# Designing a minibinder for the glycine cleavage system H protein

How can a small helical protein grip a surface where oily and water-loving groups lie side by side? This site on the glycine cleavage system H protein, formed mostly by strands and loops, mixes valine, tyrosine and proline with carboxylates, hydroxyls and exposed backbone. Any polar group that a binder covers needs a replacement for the water it loses.

Target sequence: MRSASQPSSLPTIPRRADPKETTVYPDDLKYTTEHEWVRSPGEAEGSVRIGITHFAQDALGDIVYVSLPSVGDQVTAGDTCGELESTKSVSDIYAPLTGEVVARNDALDATPELVNNDPYAAGWLFEIVPADAGAVDGLLDSATYQSGLEG

Starting binder, 69 residues: SLEESRHELIRVFRKLLRALREGEMGKEEVMRELEEFYEEKVPEMESEEEAEKLRRLFKRLRRFLMRQR

Modelled complex:
């Protein structure tokens, strides 16, 4: 019997397409090749919510610090806009879409491990109002994102 | 600056964590070294808000080291 610890399943290479990956990479999100997820709509009016995927937090290890853009900042798709510091390394956060930052997860100041423990919910990073509302449709769906993880 | 001091504190922390895991330093020694570095950086903060942010980071890193085996 194989026990998979939820929700931080290992980045083990599945020997076949593993049905558990749909619970690890929700179908209702969009994704980037930089291992970010985008939920549309976000909580703020006109916004989308952004975080990192299970793969990213697992590869980084324990997050000890999160640097996020400030509310009111403009971000440009593909540019760095923050960083994640783990026990192992530093990783940049790339803006998945161009827009204005309208919310950030201030809980991460005290509890950055939420990024590891609950990446798709309590571990969210920030929200933006996209400059182009249709741009979210150009991001990867879950199946395509997962295909990229396999190589 | 806070950003610079934050990066330096985390860099020191990573070195100490590695030394602890490899058995090159004991837990009390790594905790002392981290605290000493932190205390050198606090006076460089330009506001009480910055000092508090650095202190929260230090406490988190210290807690992480305390939990190591």
């Amino acid at each position: 019997m194989r026990s998979a610890s939820q929700p931080s399943s290992l980045p083990t290479i599945p020997r076949r397409a593993d049905p558990k990956e749909t619970t690890v990479y929700p179908d209702d999100l969009k994704y980037t090749t930089e291992h970010e997820w985008v939920r549309s709509p976000g909580e703020a009016e006109g916004s989308v919510r952004i975080g990192i995927t299970h793969f990213a937090q697992d590869a980084l290890g324990d997050i000890v610090y999160v640097s996020l853009p400030s509310v009111g900042d403009q971000v440009t798709a593909g540019d760095t806009c923050g960083e994640l510091e783990s026990t192992k390394s530093v990783s940049d956060i790339y803006a998945p879409l161009t827009g204005e930052v309208v919310a950030r997860n201030d809980a991460l100041d005290a509890t950055p491990e939420l990024v590891n423990n609950d990446p798709y919910a309590a571990g969210w990073l920030f929200e933006i109002v996209p400059a182009d509302a249709g741009a979210v449709d150009g991001l990867l769906d879950s199946a395509t994102y997962q295909s990229g993880l396999e190589g | 600056s806070l950003e610079e001091s934050r990066h330096e504190l985390i860099r020191v922390f990573r070195k100490l964590l590695r030394a602890l895991r490899e058995g090159e330093m004991g837990k009390e020694e790594v905790m002392r070294e981290l605290e000493e570095f932190y205390e050198e950086k606090v006076p460089e903060m330009e506001s009480e808000e910055e000092a508090e942010k650095l202190r929260r980071l230090f406490k988190r890193l210290r807690r992480f080291l305390m939990r190591q085996r």

All structures and binding outcomes here come from prediction, and none has been measured. The binder meets the target with helices 1 and 3. Each round makes one substitution in the current lead, initially the starting binder, and is judged against that lead.

1. Q: Binder R14, on helix 1, forms a salt bridge with target E85, hydrogen-bonds to the backbone of S86 and S89, and rests against T87 and S89. Would R14E be a gain or a loss for binding? A: A predicted loss. No reliable bound pose emerges. Reversing the charge probably repels E85 and removes the donors that the backbone needs.

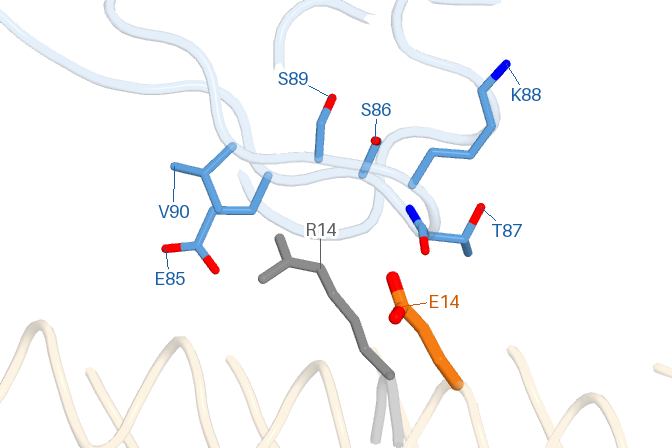
R14E near target E85, S86, T87 and S89, with the old side chain gray, the new one orange and target residues blue. Here and below, any dashes link polar atoms that lie close in one sampled model; some don't hold up in repeat predictions, and the text doesn't count them.

2. Q: Binder F64, on helix 3, lies against target D62 and T87. Is F64N positive, negative or null for predicted affinity? A: Negative, most likely. The variant cannot be placed with confidence. A small polar amide presumably fails to cover the loop surface as the ring does.

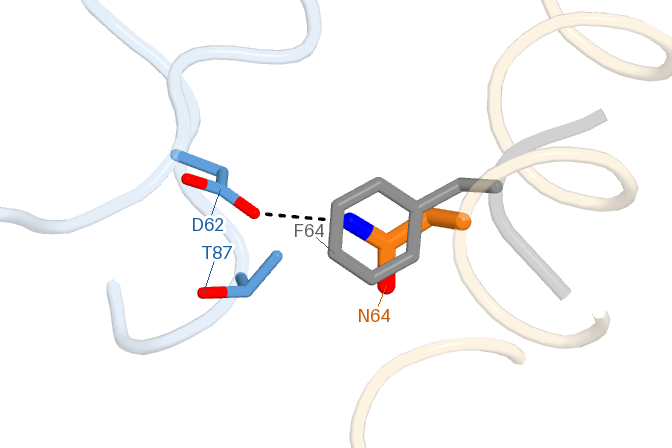
F64N beside target D62 and T87.

3. Q: Binder I10, on helix 1, nestles against target Y65 and E85. After I10Y, does binding go down? A: Yes, it is predicted to fall. The modelled complex becomes uncertain, perhaps because a long, rigid phenol does not fit the space that isoleucine fills.

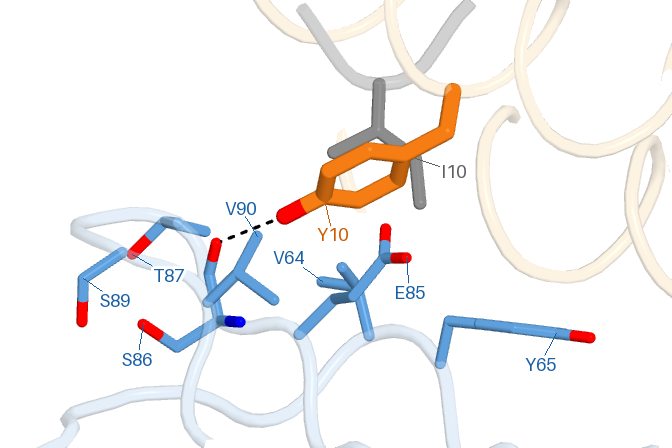
I10Y with target V64, Y65 and E85.

4. Q: Binder R60, on helix 3, hydrogen-bonds to the backbone of target V64 and D109 and leans on V64 and P112. Would R60W be a gain or a loss? A: A computed loss, with no dependable pose. Tryptophan gives up arginine's flexible donors, and its bulky rings may find nothing to compensate.

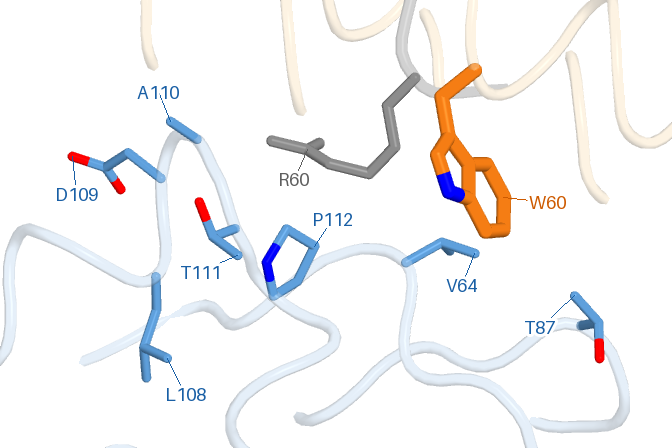
R60W among target V64, D109 and P112.

5. Q: Binder R14 pairs with target E85 and bonds to the neighbouring backbone. How does R14L rate for predicted affinity? A: Most likely negative. The binder's placement is unresolved. Leucine brings no negative charge, so repulsion alone cannot explain both results here; losing arginine's polar contacts is the likelier common cause.

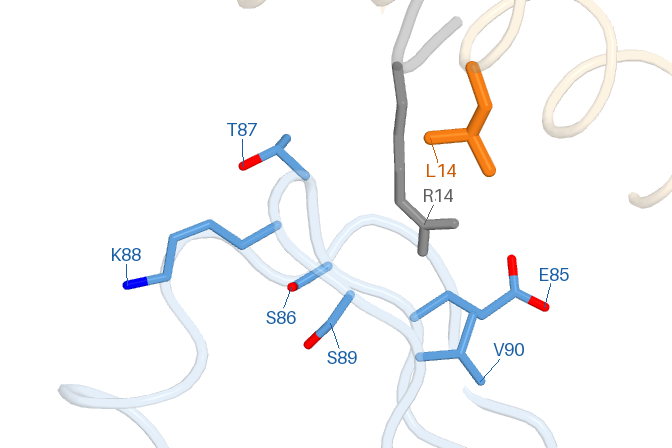
R14L near target E85, S86 and S89.

6. Q: The ring of binder F64 covers target D62 and T87. Does F64L weaken binding? A: Yes, in the prediction, which yields no convincing complex. Leucine is still hydrophobic, suggesting that the size or flat shape of phenylalanine also matters.

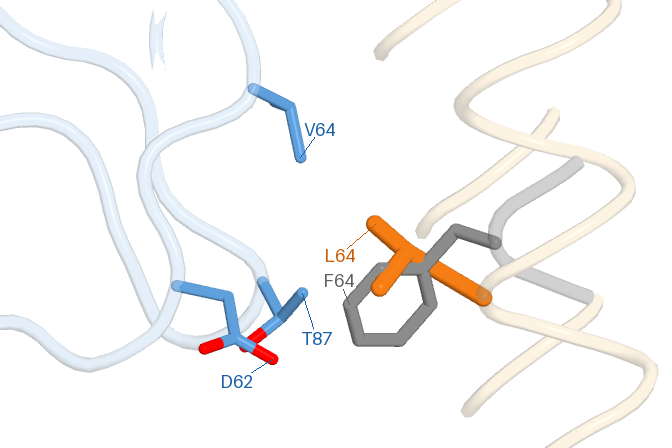
F64L with target D62, V64 and T87.

7. Q: Binder R56, on helix 3, has no lasting contact with the target. Is R56Y a gain or a loss? A: A modelled loss. The variant has no trustworthy pose, and the contacts do not explain why.

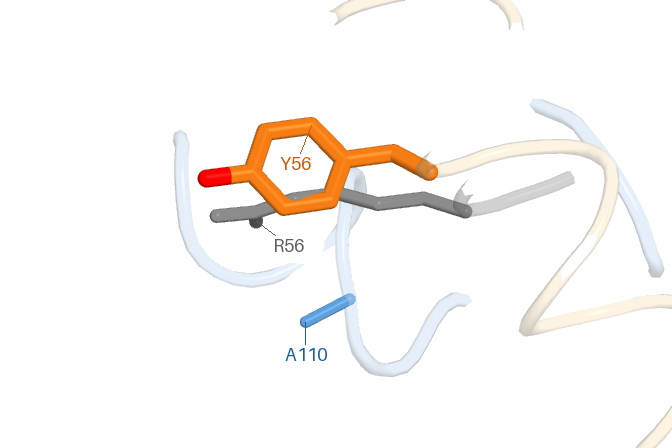
R56Y shown with target A110.

8. Q: Binder R6, on helix 1, lies along target Y65 and hydrogen-bonds to it. Rate R6F for predicted affinity. A: Null, most likely, so the current lead keeps R6. F6 still touches Y65 without the hydrogen bond, while binder E3 gains one to target S67. The retained packing, perhaps helped by that new bond, seems to suffice.

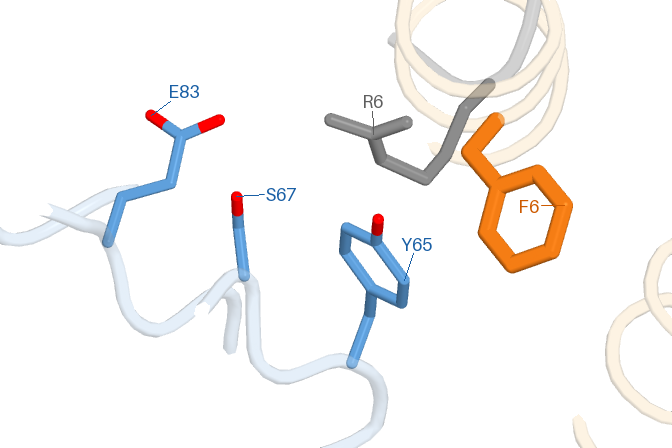
R6F beside target Y65, S67 and E83.

9. Q: Binder L17, on helix 1, touches target T87. After L17N, does binding drop? A: No, it is predicted to stay about level, and the substitution is not kept. N17 makes no persistent target contact, which suggests that leucine's contribution is small.

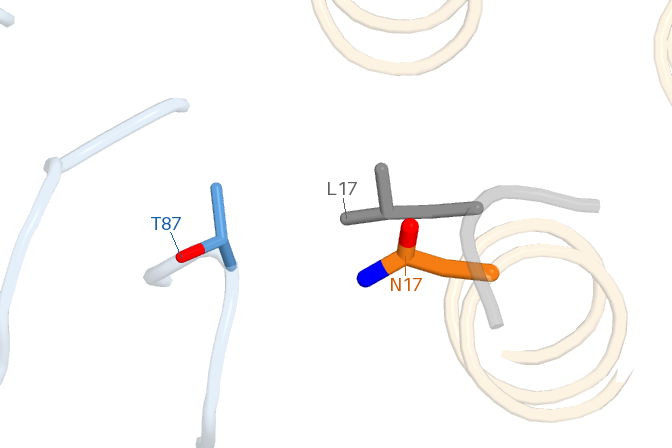
L17N shown with target T87.

10. Q: Binder L61, on helix 3, sits against target V64. Would L61I be a gain or a loss? A: A predicted loss, leaving the bound arrangement in doubt. The two side chains are isomers, so shape is the likely issue: branching nearer the backbone may spoil the fit or strain the helix.

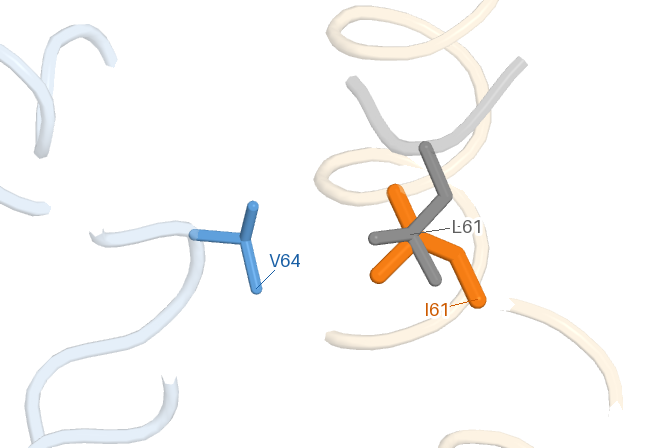
L61I next to target V64.

11. Q: Binder F64 contacts target D62 and T87. Is F64A positive, negative or null? A: Negative for computed affinity. No credible pose is found. A lone methyl group probably cannot reach the surface that the ring covers.

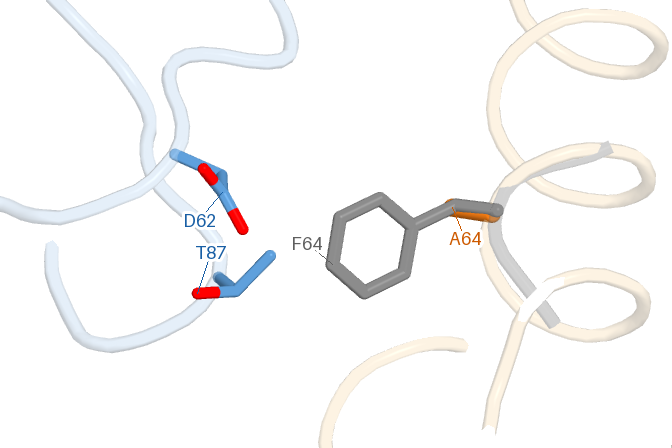
F64A laid onto the earlier design's pose, with target D62 and T87.

12. Q: Binder I10 fits against target Y65 and E85. Does I10H lower binding? A: Yes, binding is expected to fall, and the docking is uncertain. Histidine, like tyrosine, is flat and partly polar, so this spot appears to prefer a compact aliphatic group.

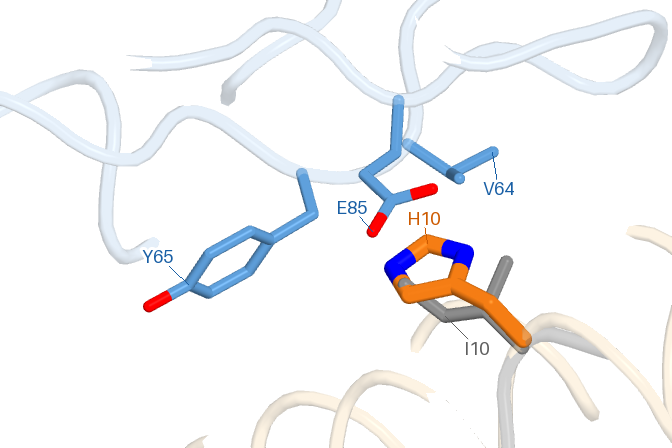
I10H laid onto the earlier design's pose, with target V64, Y65 and E85.

13. Q: Binder L17 rests on target T87. Would L17F be a gain or a loss? A: Neither one, by prediction, so L17 stays. F17 also rests on T87. With asparagine and phenylalanine both tolerated, this position seems to have little influence.

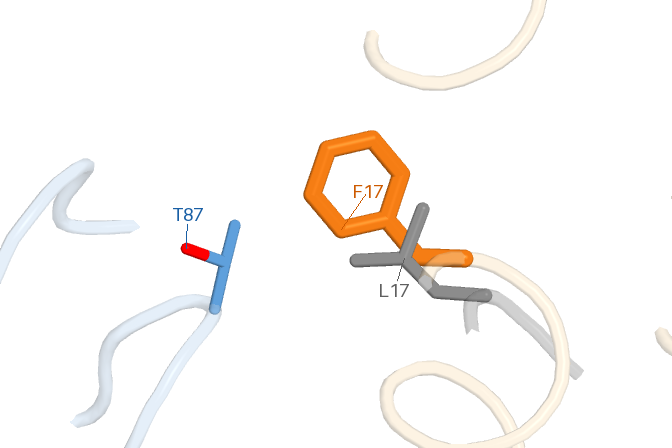
L17F beside target T87.

14. Q: Binder H7, on helix 1, hydrogen-bonds to target E83. Rate H7R for predicted affinity. A: Positive, most likely, and the variant becomes the current lead. R7 forms a salt bridge with E83. Histidine is largely uncharged at neutral pH, so the longer, reliably positive arginine is plausibly a better partner for the carboxylate.

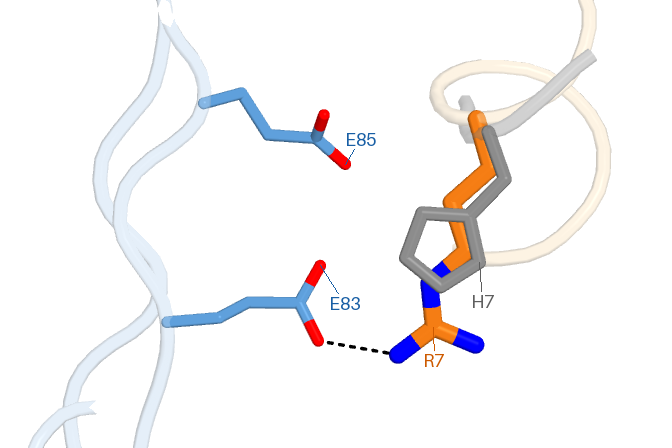
H7R with target E83 and E85.

15. Q: Binder E3, on helix 1, only grazes target S67. After E3R, does binding go down? A: No, it is predicted to rise instead, and the current lead now carries E3R/H7R. R3 just brushes target E83. So faint a contact explains little, but replacing a negative charge with a positive one near this acidic patch may help at a distance.

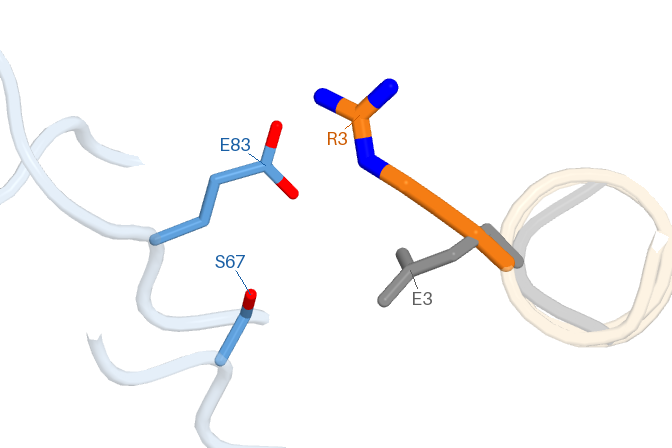
E3R near target S67 and E83.

16. Q: In the current lead, binder R6 lies against target Y65 and forms salt bridges with E83 and E85. Would R6G be a gain or a loss? A: A large predicted loss, with no reliable complex. Unlike the phenylalanine tried in the starting binder, glycine removes the packing along with the charge, and it may also loosen the helix.

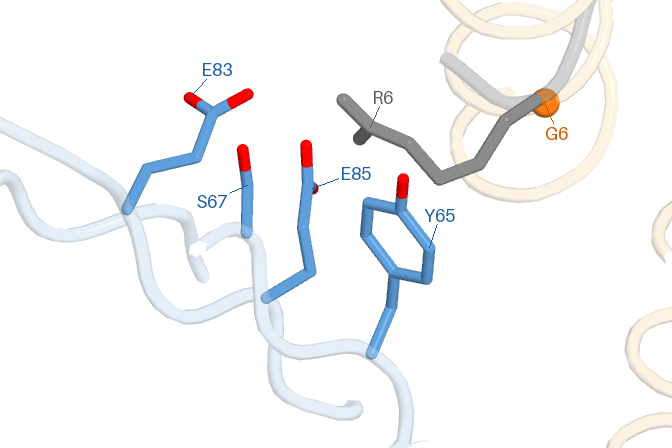
R6G with target Y65, E83 and E85.

17. Q: Binder F64 still covers target D62 and T87. How does F64R rate for predicted affinity? A: Strongly negative, most likely. The pose is too doubtful to show any pairing with D62. Together with the other substitutions here, this suggests that the ring's packing counts for more than a complementary charge.

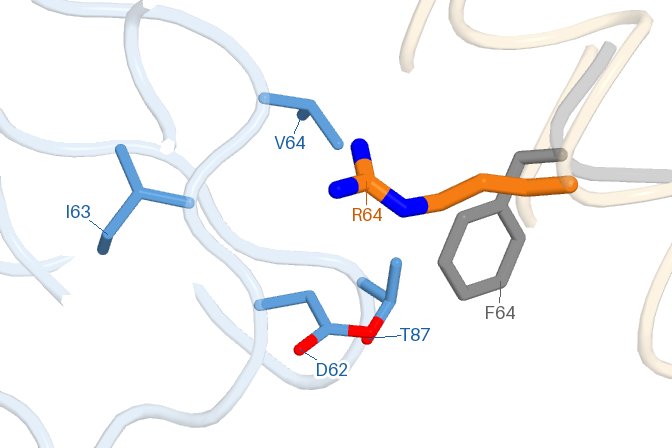
F64R among target D62, I63, V64 and T87.

18. Q: Binder L57, on helix 3, meets target Y65 in the starting design but now only skims V64. Does L57M reduce binding? A: Yes, predicted binding falls sharply. No well-defined pose results. The slight contact does not account for this, though leucine may help hold the binder's own helices in place.

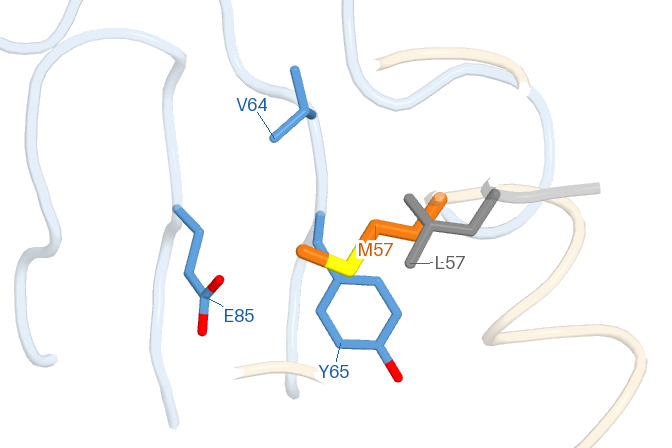
L57M near target V64, Y65 and E85.

19. Q: Binder R60 still bonds to the backbone of target V64 and D109 and touches V64 and P112. Would R60Y be a gain or a loss? A: A large predicted gain, and it joins the current lead. Y60 gives up the backbone bonds, lies against target V64, P112 and E113, and hydrogen-bonds to E113. Binder F13 also gains contact with target V64. A single ring tipped with a hydroxyl may fit where tryptophan does not, although R60W is tested without E3R/H7R, so the comparison is imperfect.

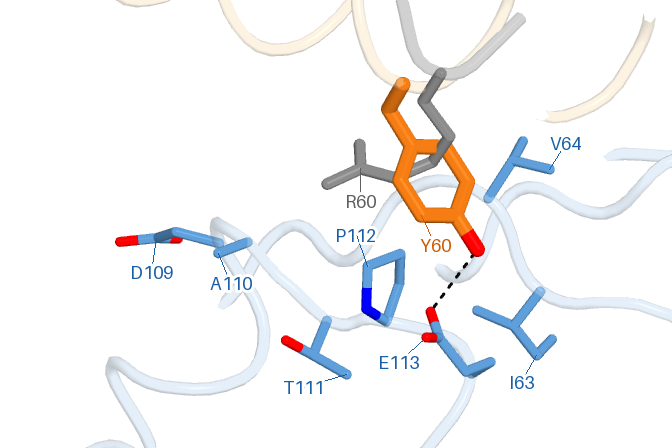
R60Y among target V64, D109, P112 and E113.

The best design overall is E3R/H7R/R60Y. It is predicted to bind far better than the starting binder, and its interface is modelled with confidence.

Final sequence: SLRESRRELIRVFRKLLRALREGEMGKEEVMRELEEFYEEKVPEMESEEEAEKLRRLFKYLRRFLMRQR

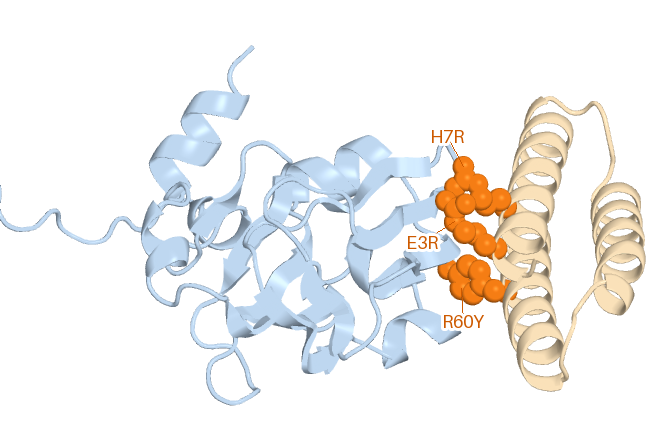
The final complex, with the target pale blue, the binder pale orange and the E3R/H7R/R60Y side chains as orange spheres.

What does this target want from a binder? Along helix 1, the predictions favor arginines facing the target's glutamates. In the final model, binder R3 and R7 form salt bridges with target E83, while binder R14 pairs with target E85 and bonds to the adjoining backbone. Binder position 6 appears to need a side chain large enough to lie against target Y65.

Around target V64 and Y65, the predictions favor closely fitted aliphatic residues, namely binder I10, L57 and L61. Binder F13 packs here too, though its role is untested. Helix 3 does best with tyrosine at position 60, against target P112 and E113, and phenylalanine at position 64, against target D62 and T87. Binder position 17 seems forgiving.

The predictions disfavor removing the binder's R14, putting polar rings at position 10 or glycine at 6, and replacing F64 with something smaller or positively charged. R60W and R56Y also fare poorly, as do L57M and L61I, so neither a conservative substitution nor a position without target contacts can be assumed safe.